Client: My target is a Fido domain-containing protein from Ignavibacteria: MRPQVGYYNNIIEEAAALMESLAMNHSFLDGNKRVSFFAADVFLRINGFYISCDSEEANDFYVRNLSEHNFSFKVIFDWLEKRVKNI

My starting nanobody, numbered sequentially along its chain, is: QVQLQESGGGLVQAGGSLRLSCAASEHIKNIVLMGWFRQAPGKEREFVAAIFVEIDRLYYADSVKGRFTISRDNAKRTQYLQMSSLKPEDTAVYYCAAFTMDMSDDEDKRYDYWGQGTQVTVSS

Predicted structure:
């Protein structure tokens, strides 16, 4: 169980796990970042939330953390928690 | 022109089961996620279950966990919602949805497709 509880935190945890899983899947050669981010954003939107950031901010997060081998659940969760908002 | 076709709704007694189906038109491209939503009279539409097309990942609303199962037959482009241990509170119009992303030249080409809905009524 992740350390945070409640419906809101559970949804962000699931979105972060999705981002981690899809971004680290090497079978998506050119689209991993875009598919990963889109899937998480759609999942959040169906639950009444969205990711508040522009595409440059999202891309920078992915590029930096993937290249540094720091694209982990905790890093992703902390990044999302600051940006997820209610629709 | 029908893009998502739901079927399987109906009237059932509490404790019973129903299986909903949703077939996606061949014209819907680049499906990332398919889902089921429901809307009871006087309430806002709420999420029920979702399945990602390219990976084995499923999500359920807390209110249906352990009672509902989502699945997909990729060859038939059809998703299913198996509903068991139905309660009167599950009474709603159930909508199928498909969420797509076109990754060609434009990163912001996102389309949401929705079915017309199928009524599920659970009597006590």
């Amino acid at each position: 169980m992740r350390p945070q509880v409640g419906y809101y935190n559970n949804i962000i945890e699931e979105a972060a796990a999705l981002m981690e899983s899809l971004a680290m899947n090497h079978s998506f050669l050119d689209g991993n970042k875009r598919v990963s981010f889109f899937a998480a954003d759609v999942f959040l939107r169906i639950n009444g939330f969205y990711i508040s950031c522009d595409s440059e901010e999202a891309n920078d997060f992915y590029v930096r953390n993937l290249s540094e081998h720091n694209f982990s659940f905790k890093v992703i969760f902390d990044w999302l928690e600051k940006r997820v908002k209610n629709i | 022109q029908v893009q998502l076709q739901e079927s399987g709704g109906g009237l059932v007694q509490a404790g019973g089961s129903l299986r909903l189906s949703c077939a996606a038109s061949e014209h819907i491209k680049n499906i990332v996620l398919m889902g089921w939503f429901r809307q009871a009279p006087g309430k806002e539409r709420e999420f029920v279950a979702a399945i990602f097309v390219e990976i084995d990942r499923l999500y359920y609303a807390d209110s249906v966990k352990g009672r509902f199962t989502i699945s997909r037959d990729n060859a038939k482009r059809t998703q299913y919602l198996q509903m068991s241990s139905l309660k009167p509170e599950d009474t709603a119009v159930y909508y199928c949805a498909a969420f797509t992303m076109d990754m060609s030249d434009d990163e912001d080409k996102r389309y949401d497709y929705w079915g017309q809905g199928t009524q599920v009524t659970v009597s006590s």

Consultant: Every structure and binding outcome here is a computer prediction, not a measurement.

Client: Binder V32 in CDR1 touches target F38 and A39, and binder F52 in CDR2 touches target L18 and A39. Is binding preserved, improved or reduced following V32I and F52L?

Consultant: Predicted binding is reduced, so the starting design remains our reference, the best so far. No reliable pose emerges. A bulkier 32 or a smaller 52 may fit poorly around target A39.

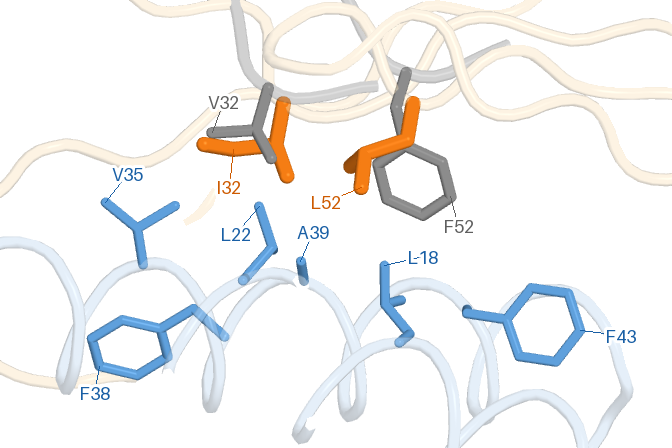
V32I and F52L near target L18, F38 and A39, with old side chains gray, new ones orange and target residues blue. Dashes in these pictures mark polar contacts in a single prediction; the text follows the consensus of the predictions, so the two can differ.

Client: Binder M101 in CDR3 lies against target R34 and F38. What would you anticipate from M101Q with V32M?

Consultant: A predicted decline, again without a trustworthy pose. Glutamine may be too polar for target F38, or methionine too long for binder position 32.

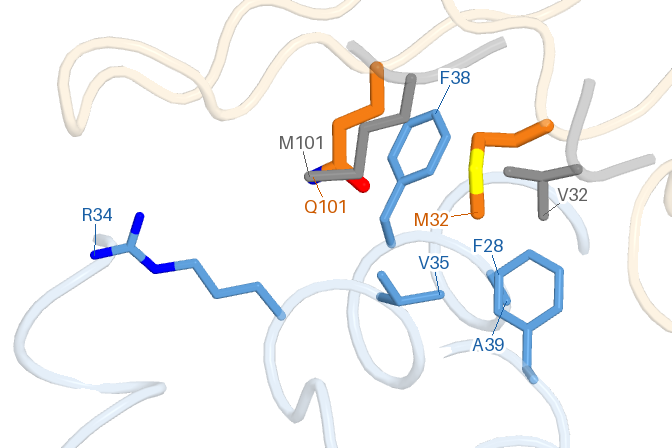
V32M and M101Q beside target R34, F38 and A39.

Client: Binder E54 in CDR2 has no stable contact. Does E54G with F52N strengthen the hold on the target?

Consultant: No, modelled binding weakens and the placement is uncertain. Exchanging an aromatic ring for a small amide probably leaves target L18 poorly covered, though glycine may also loosen the loop.

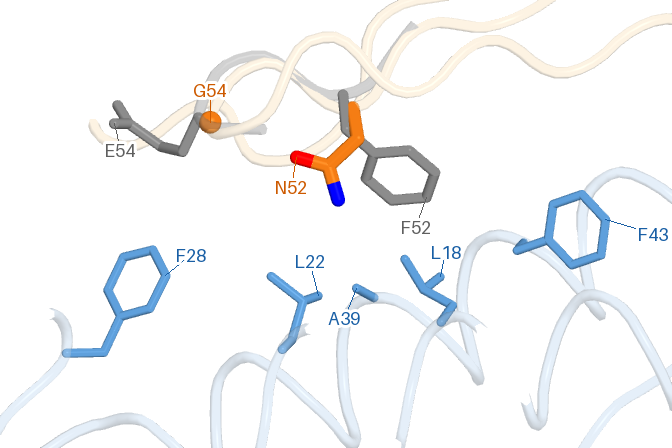
F52N and E54G, laid onto the reference pose, near target L18, F28 and A39.

Client: Binder Y59 in CDR2 meets target E14 and F43, and binder F99 in CDR3 meets target V42 and I46. True or false: with F52L, Y59W and F99S, the nanobody binds less well than the reference.

Consultant: True, as predicted. Three interface aromatics change together and no dependable pose results, so I cannot single one out.

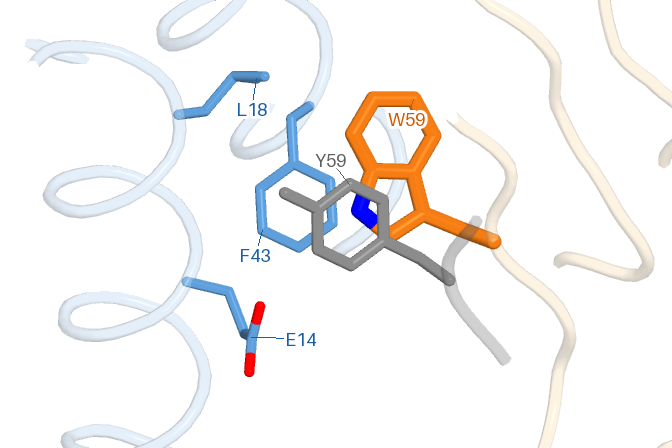
Y59W beside target E14, L18 and F43.

Client: Binder R57 in CDR2 rests on target L18, while binder D106 in CDR3 has no lasting contact. Do R57M, Y59N and D106R favour or disfavour binding?

Consultant: They disfavour predicted binding, and the pose is unresolved. Losing the tyrosine ring beside target F43 is one plausible cause.

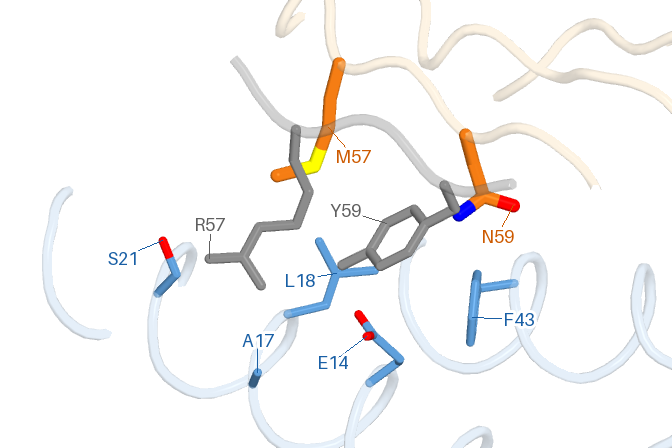
R57M and Y59N near target E14, L18 and F43.

Client: In CDR3, binder M103 touches target G31, R34 and V35, and its backbone hydrogen-bonds to R34. Binder E107 has no steady partner. Would ordering M103N with E107D give me a better binder?

Consultant: No, a predicted equivalent, so the reference stays. Binder N103 touches target G31 and hydrogen-bonds to its backbone, perhaps offsetting the lost contacts. D107 remains unengaged.

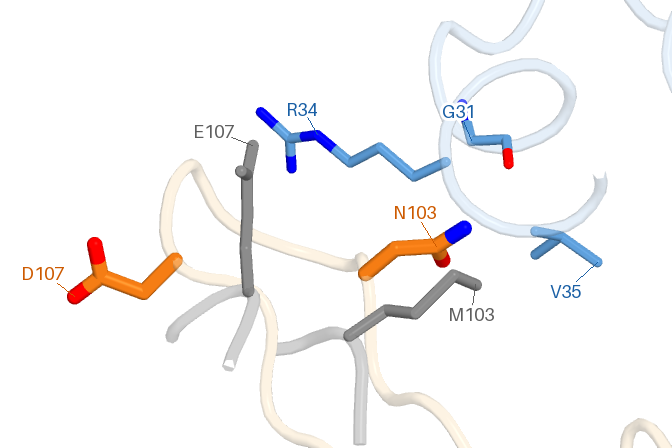
M103N and E107D with target G31, R34 and V35.

Client: Binder D56 in CDR2 makes no regular contact. Is binding preserved, improved or reduced if D56G joins M101L and M103I, replacing both methionines beside target R34?

Consultant: Improved in the prediction, making this the reference. Binder L101 adds target V35 to R34 and F38, I103 keeps G31 and R34 but loses V35 and the backbone bond, and G56 stays unengaged. Branched, less flexible side chains may suit this helical surface, though no mutation is isolated.

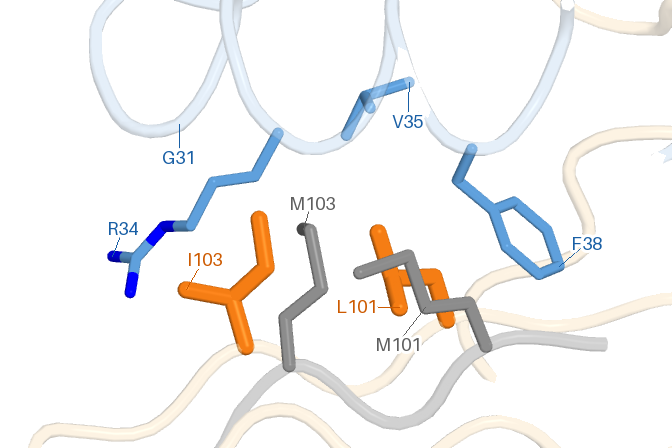
M101L and M103I against target G31, R34, V35 and F38.

Client: In this reference, binder E54 touches target F28, and binder F99 touches target V42. What would you anticipate from E54I with F99Y?

Consultant: A large predicted decline. Binder I54 keeps target F28, and Y99 touches V42 and I46, so the contacts don't explain it. A hydroxyl on that nonpolar patch might be costly.

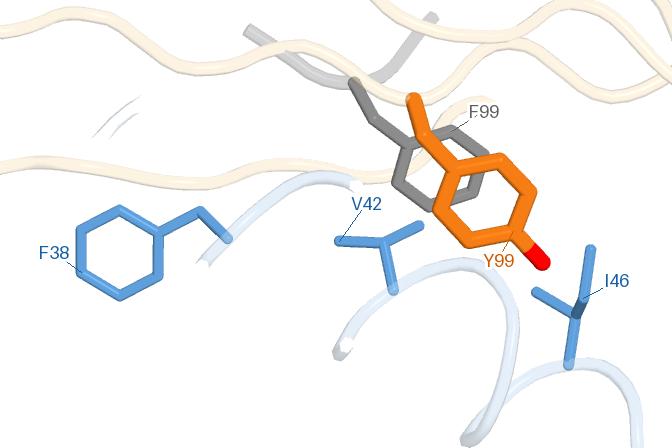
F99Y near target F38, V42 and I46.

Client: Binder L33 in CDR1 only grazes target V42, and binder D108 in CDR3 lies against target R34 in a salt bridge. Does L33F with D108E strengthen the hold?

Consultant: No, computed binding weakens. Binder E108 keeps the bridge but not the packing. F33 reaches target L18, A39 and V42, while binder F52 trades L18 for L22, suggesting that the new ring crowds it.

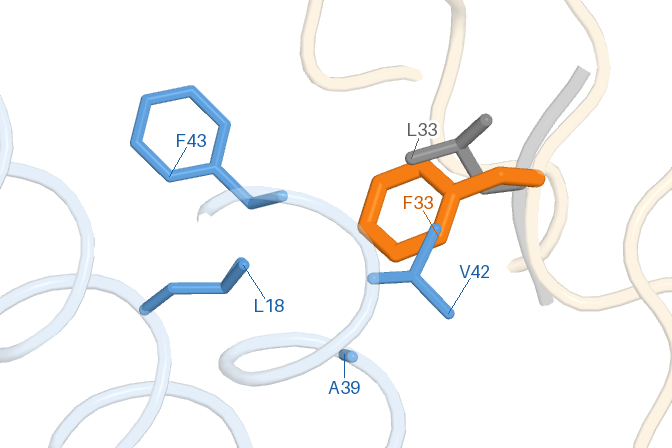
L33F among target L18, A39, V42 and F43.

Client: Take those same binder residues, L33 skimming target V42 and E54 on target F28. True or false: with L33A and E54L, the nanobody binds less well than the reference.

Consultant: False, it is predicted to bind better and becomes the reference. Binder L54 touches target L22 as well as F28, A33 still skims V42, and F52 gains V42. Leucine plausibly suits that hydrophobic patch, while alanine may give F52 room.

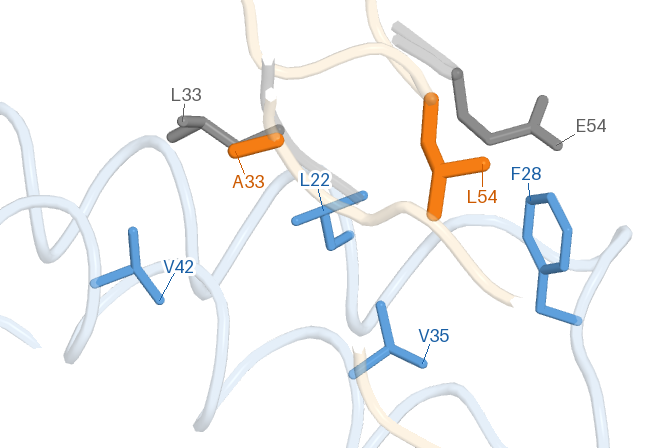
L33A and E54L near target L22, F28 and V42.

Client: Binder L101 covers target R34, V35 and F38, and binder I103 covers G31 and R34. Do L101F and I103L favour or disfavour binding?

Consultant: They disfavour it in the prediction. Binder F101 keeps the same partners and L103 adds target V35, so the contacts offer no explanation. Side-chain shape may matter here.

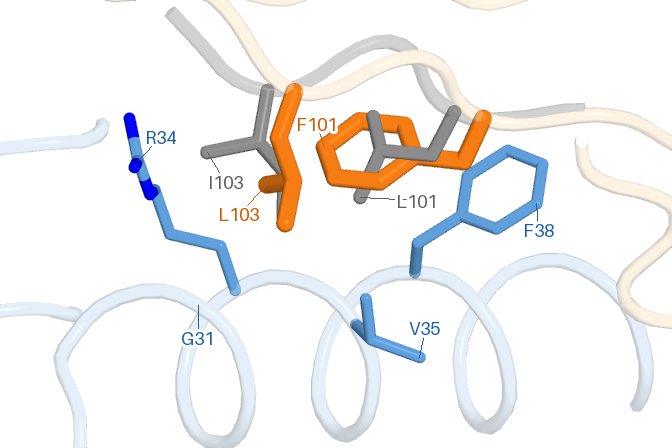
L101F and I103L beside target G31, R34, V35 and F38.

Client: Binder F99 now touches target F38 and V42. Binder R110 in CDR3 touches F38 and salt-bridges D41, though near the like-charged R45. Would ordering F99Y, L101R and R110H give me a better binder?

Consultant: No, a far worse one by prediction, and the pose shifts. Binder Y99 hydrogen-bonds to target D41, R101 salt-bridges D41, and H110 hydrogen-bonds to R45. Meanwhile, binder I103 leaves target G31 and R34, and L54 leaves F28. The new polar bonds apparently cannot repay the lost packing.

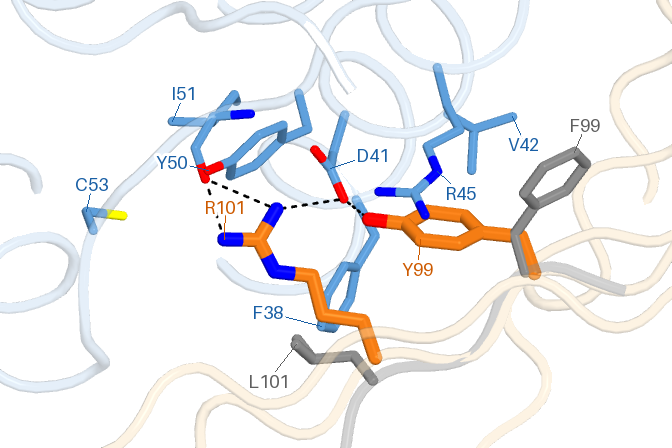
F99Y and L101R near target F38, D41 and R45, with the reference laid onto the variant's pose.

Client: Binder R57 currently salt-bridges target E14. Is binding preserved, improved or reduced following R57K with I103L, at the position over target G31 and R34?

Consultant: Reduced, as modelled. Both new residues keep those partners, but binder L54 loses target F28. I103L appears in two weaker variants, hinting that isoleucine fits better, though it never changes alone.

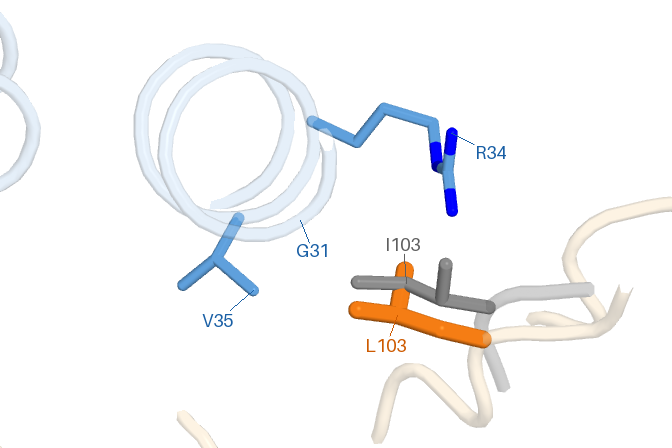
I103L next to target G31, R34 and V35.

Client: In CDR3, the backbone of binder S104 hydrogen-bonds to target R34, which binder D108 salt-bridges. What would you anticipate from S104A with D108G?

Consultant: Essentially no predicted change, and the reference stands. Binder A104 loses the contact and G108 merely brushes target R34. Those bonds seem to add little, perhaps because water competes for them.

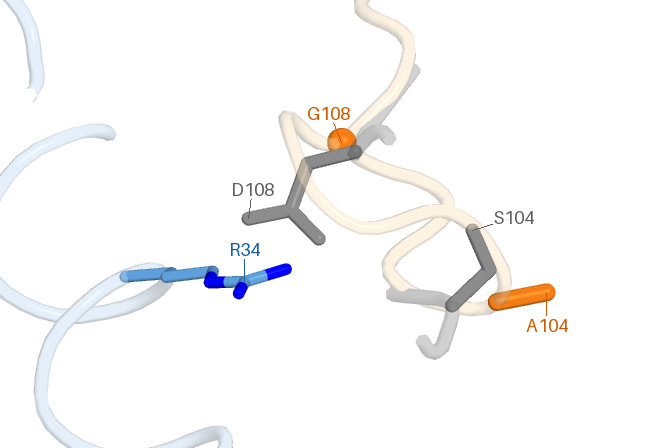
S104A and D108G around target R34.

Client: Binder L58 in CDR2 has no consistent contact, and binder T100 in CDR3 just grazes target F38. Does L58T with T100V strengthen the hold?

Consultant: Yes, predicted binding strengthens, and this becomes the reference. Neither position gains a contact, but binder V32 now reaches target V35. The benefit may be indirect, through how the loops settle.

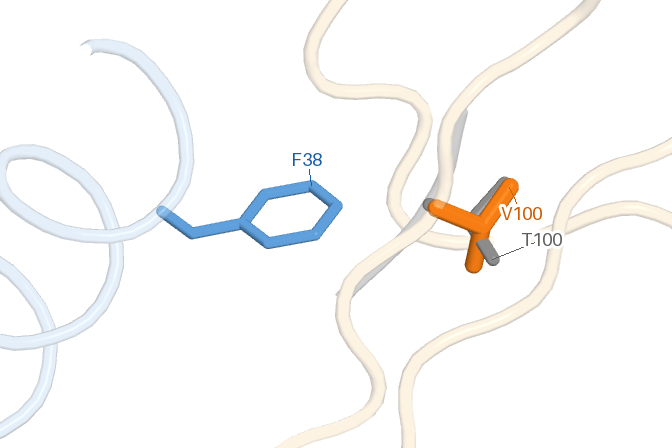
T100V near target F38.

Client: Binder R57 now hydrogen-bonds to target S21, and V100 brushes target F38. True or false: with R57H and V100L, the nanobody binds less well than the reference.

Consultant: True, far less well in the prediction. Binder H57 has no steady partner, L100 still only brushes target F38, and V32 loses V35. Histidine may lack the reach, or leucine may disturb the loop packing.

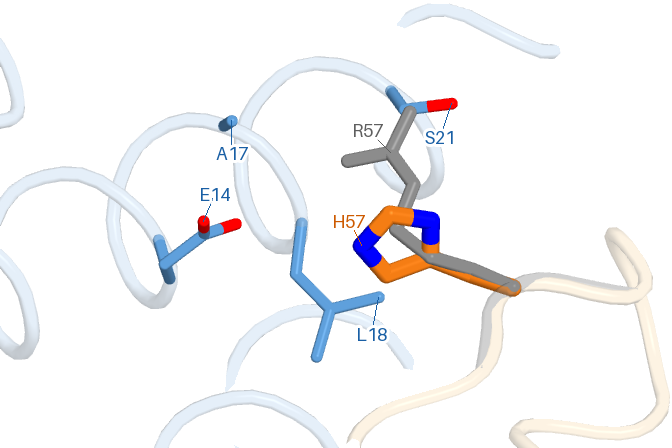
R57H near target E14, L18 and S21.

Client: Which design is best overall?

Consultant: The one carrying L33A, E54L, D56G, L58T, T100V, M101L and M103I. Its predicted binding is far better than the start's, with moderate confidence in the interface: QVQLQESGGGLVQAGGSLRLSCAASEHIKNIVAMGWFRQAPGKEREFVAAIFVLIGRTYYADSVKGRFTISRDNAKRTQYLQMSSLKPEDTAVYYCAAFVLDISDDEDKRYDYWGQGTQVTVSS

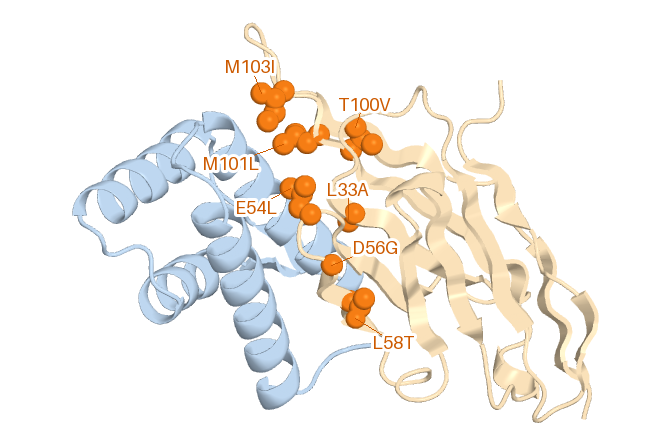
The whole final complex, with the target pale blue, the binder pale orange and side chains that differ from the start as orange spheres.

Client: So what does this target want from a binder?

Consultant: The predictions favour close hydrophobic packing on its helices, although mutations always came in groups, so individual preferences are inferences.

On the binder, they favour aromatics at F52, over target L18, A39, V42 and F43, at Y59, over E14 and F43, and at F99, over F38 and V42. Binder framework residues F37 and F47 cover target I46. Aliphatic side chains fill the rest: binder V32 on target V35, F38 and A39, L54 and I55 around L22, L101 on R34, V35 and F38, and I103 on G31 and R34. Compact residues seem to suit binder positions 33 and 100.

Among the charged binder residues, they favour keeping R57, near target S21, and R110, bridging D41, whereas D108's bridge to R34 looks dispensable. They weigh against shrinking binder F52, enlarging positions 32, 33 or 100, and putting polar groups at 99 or 101, even where these form new hydrogen bonds.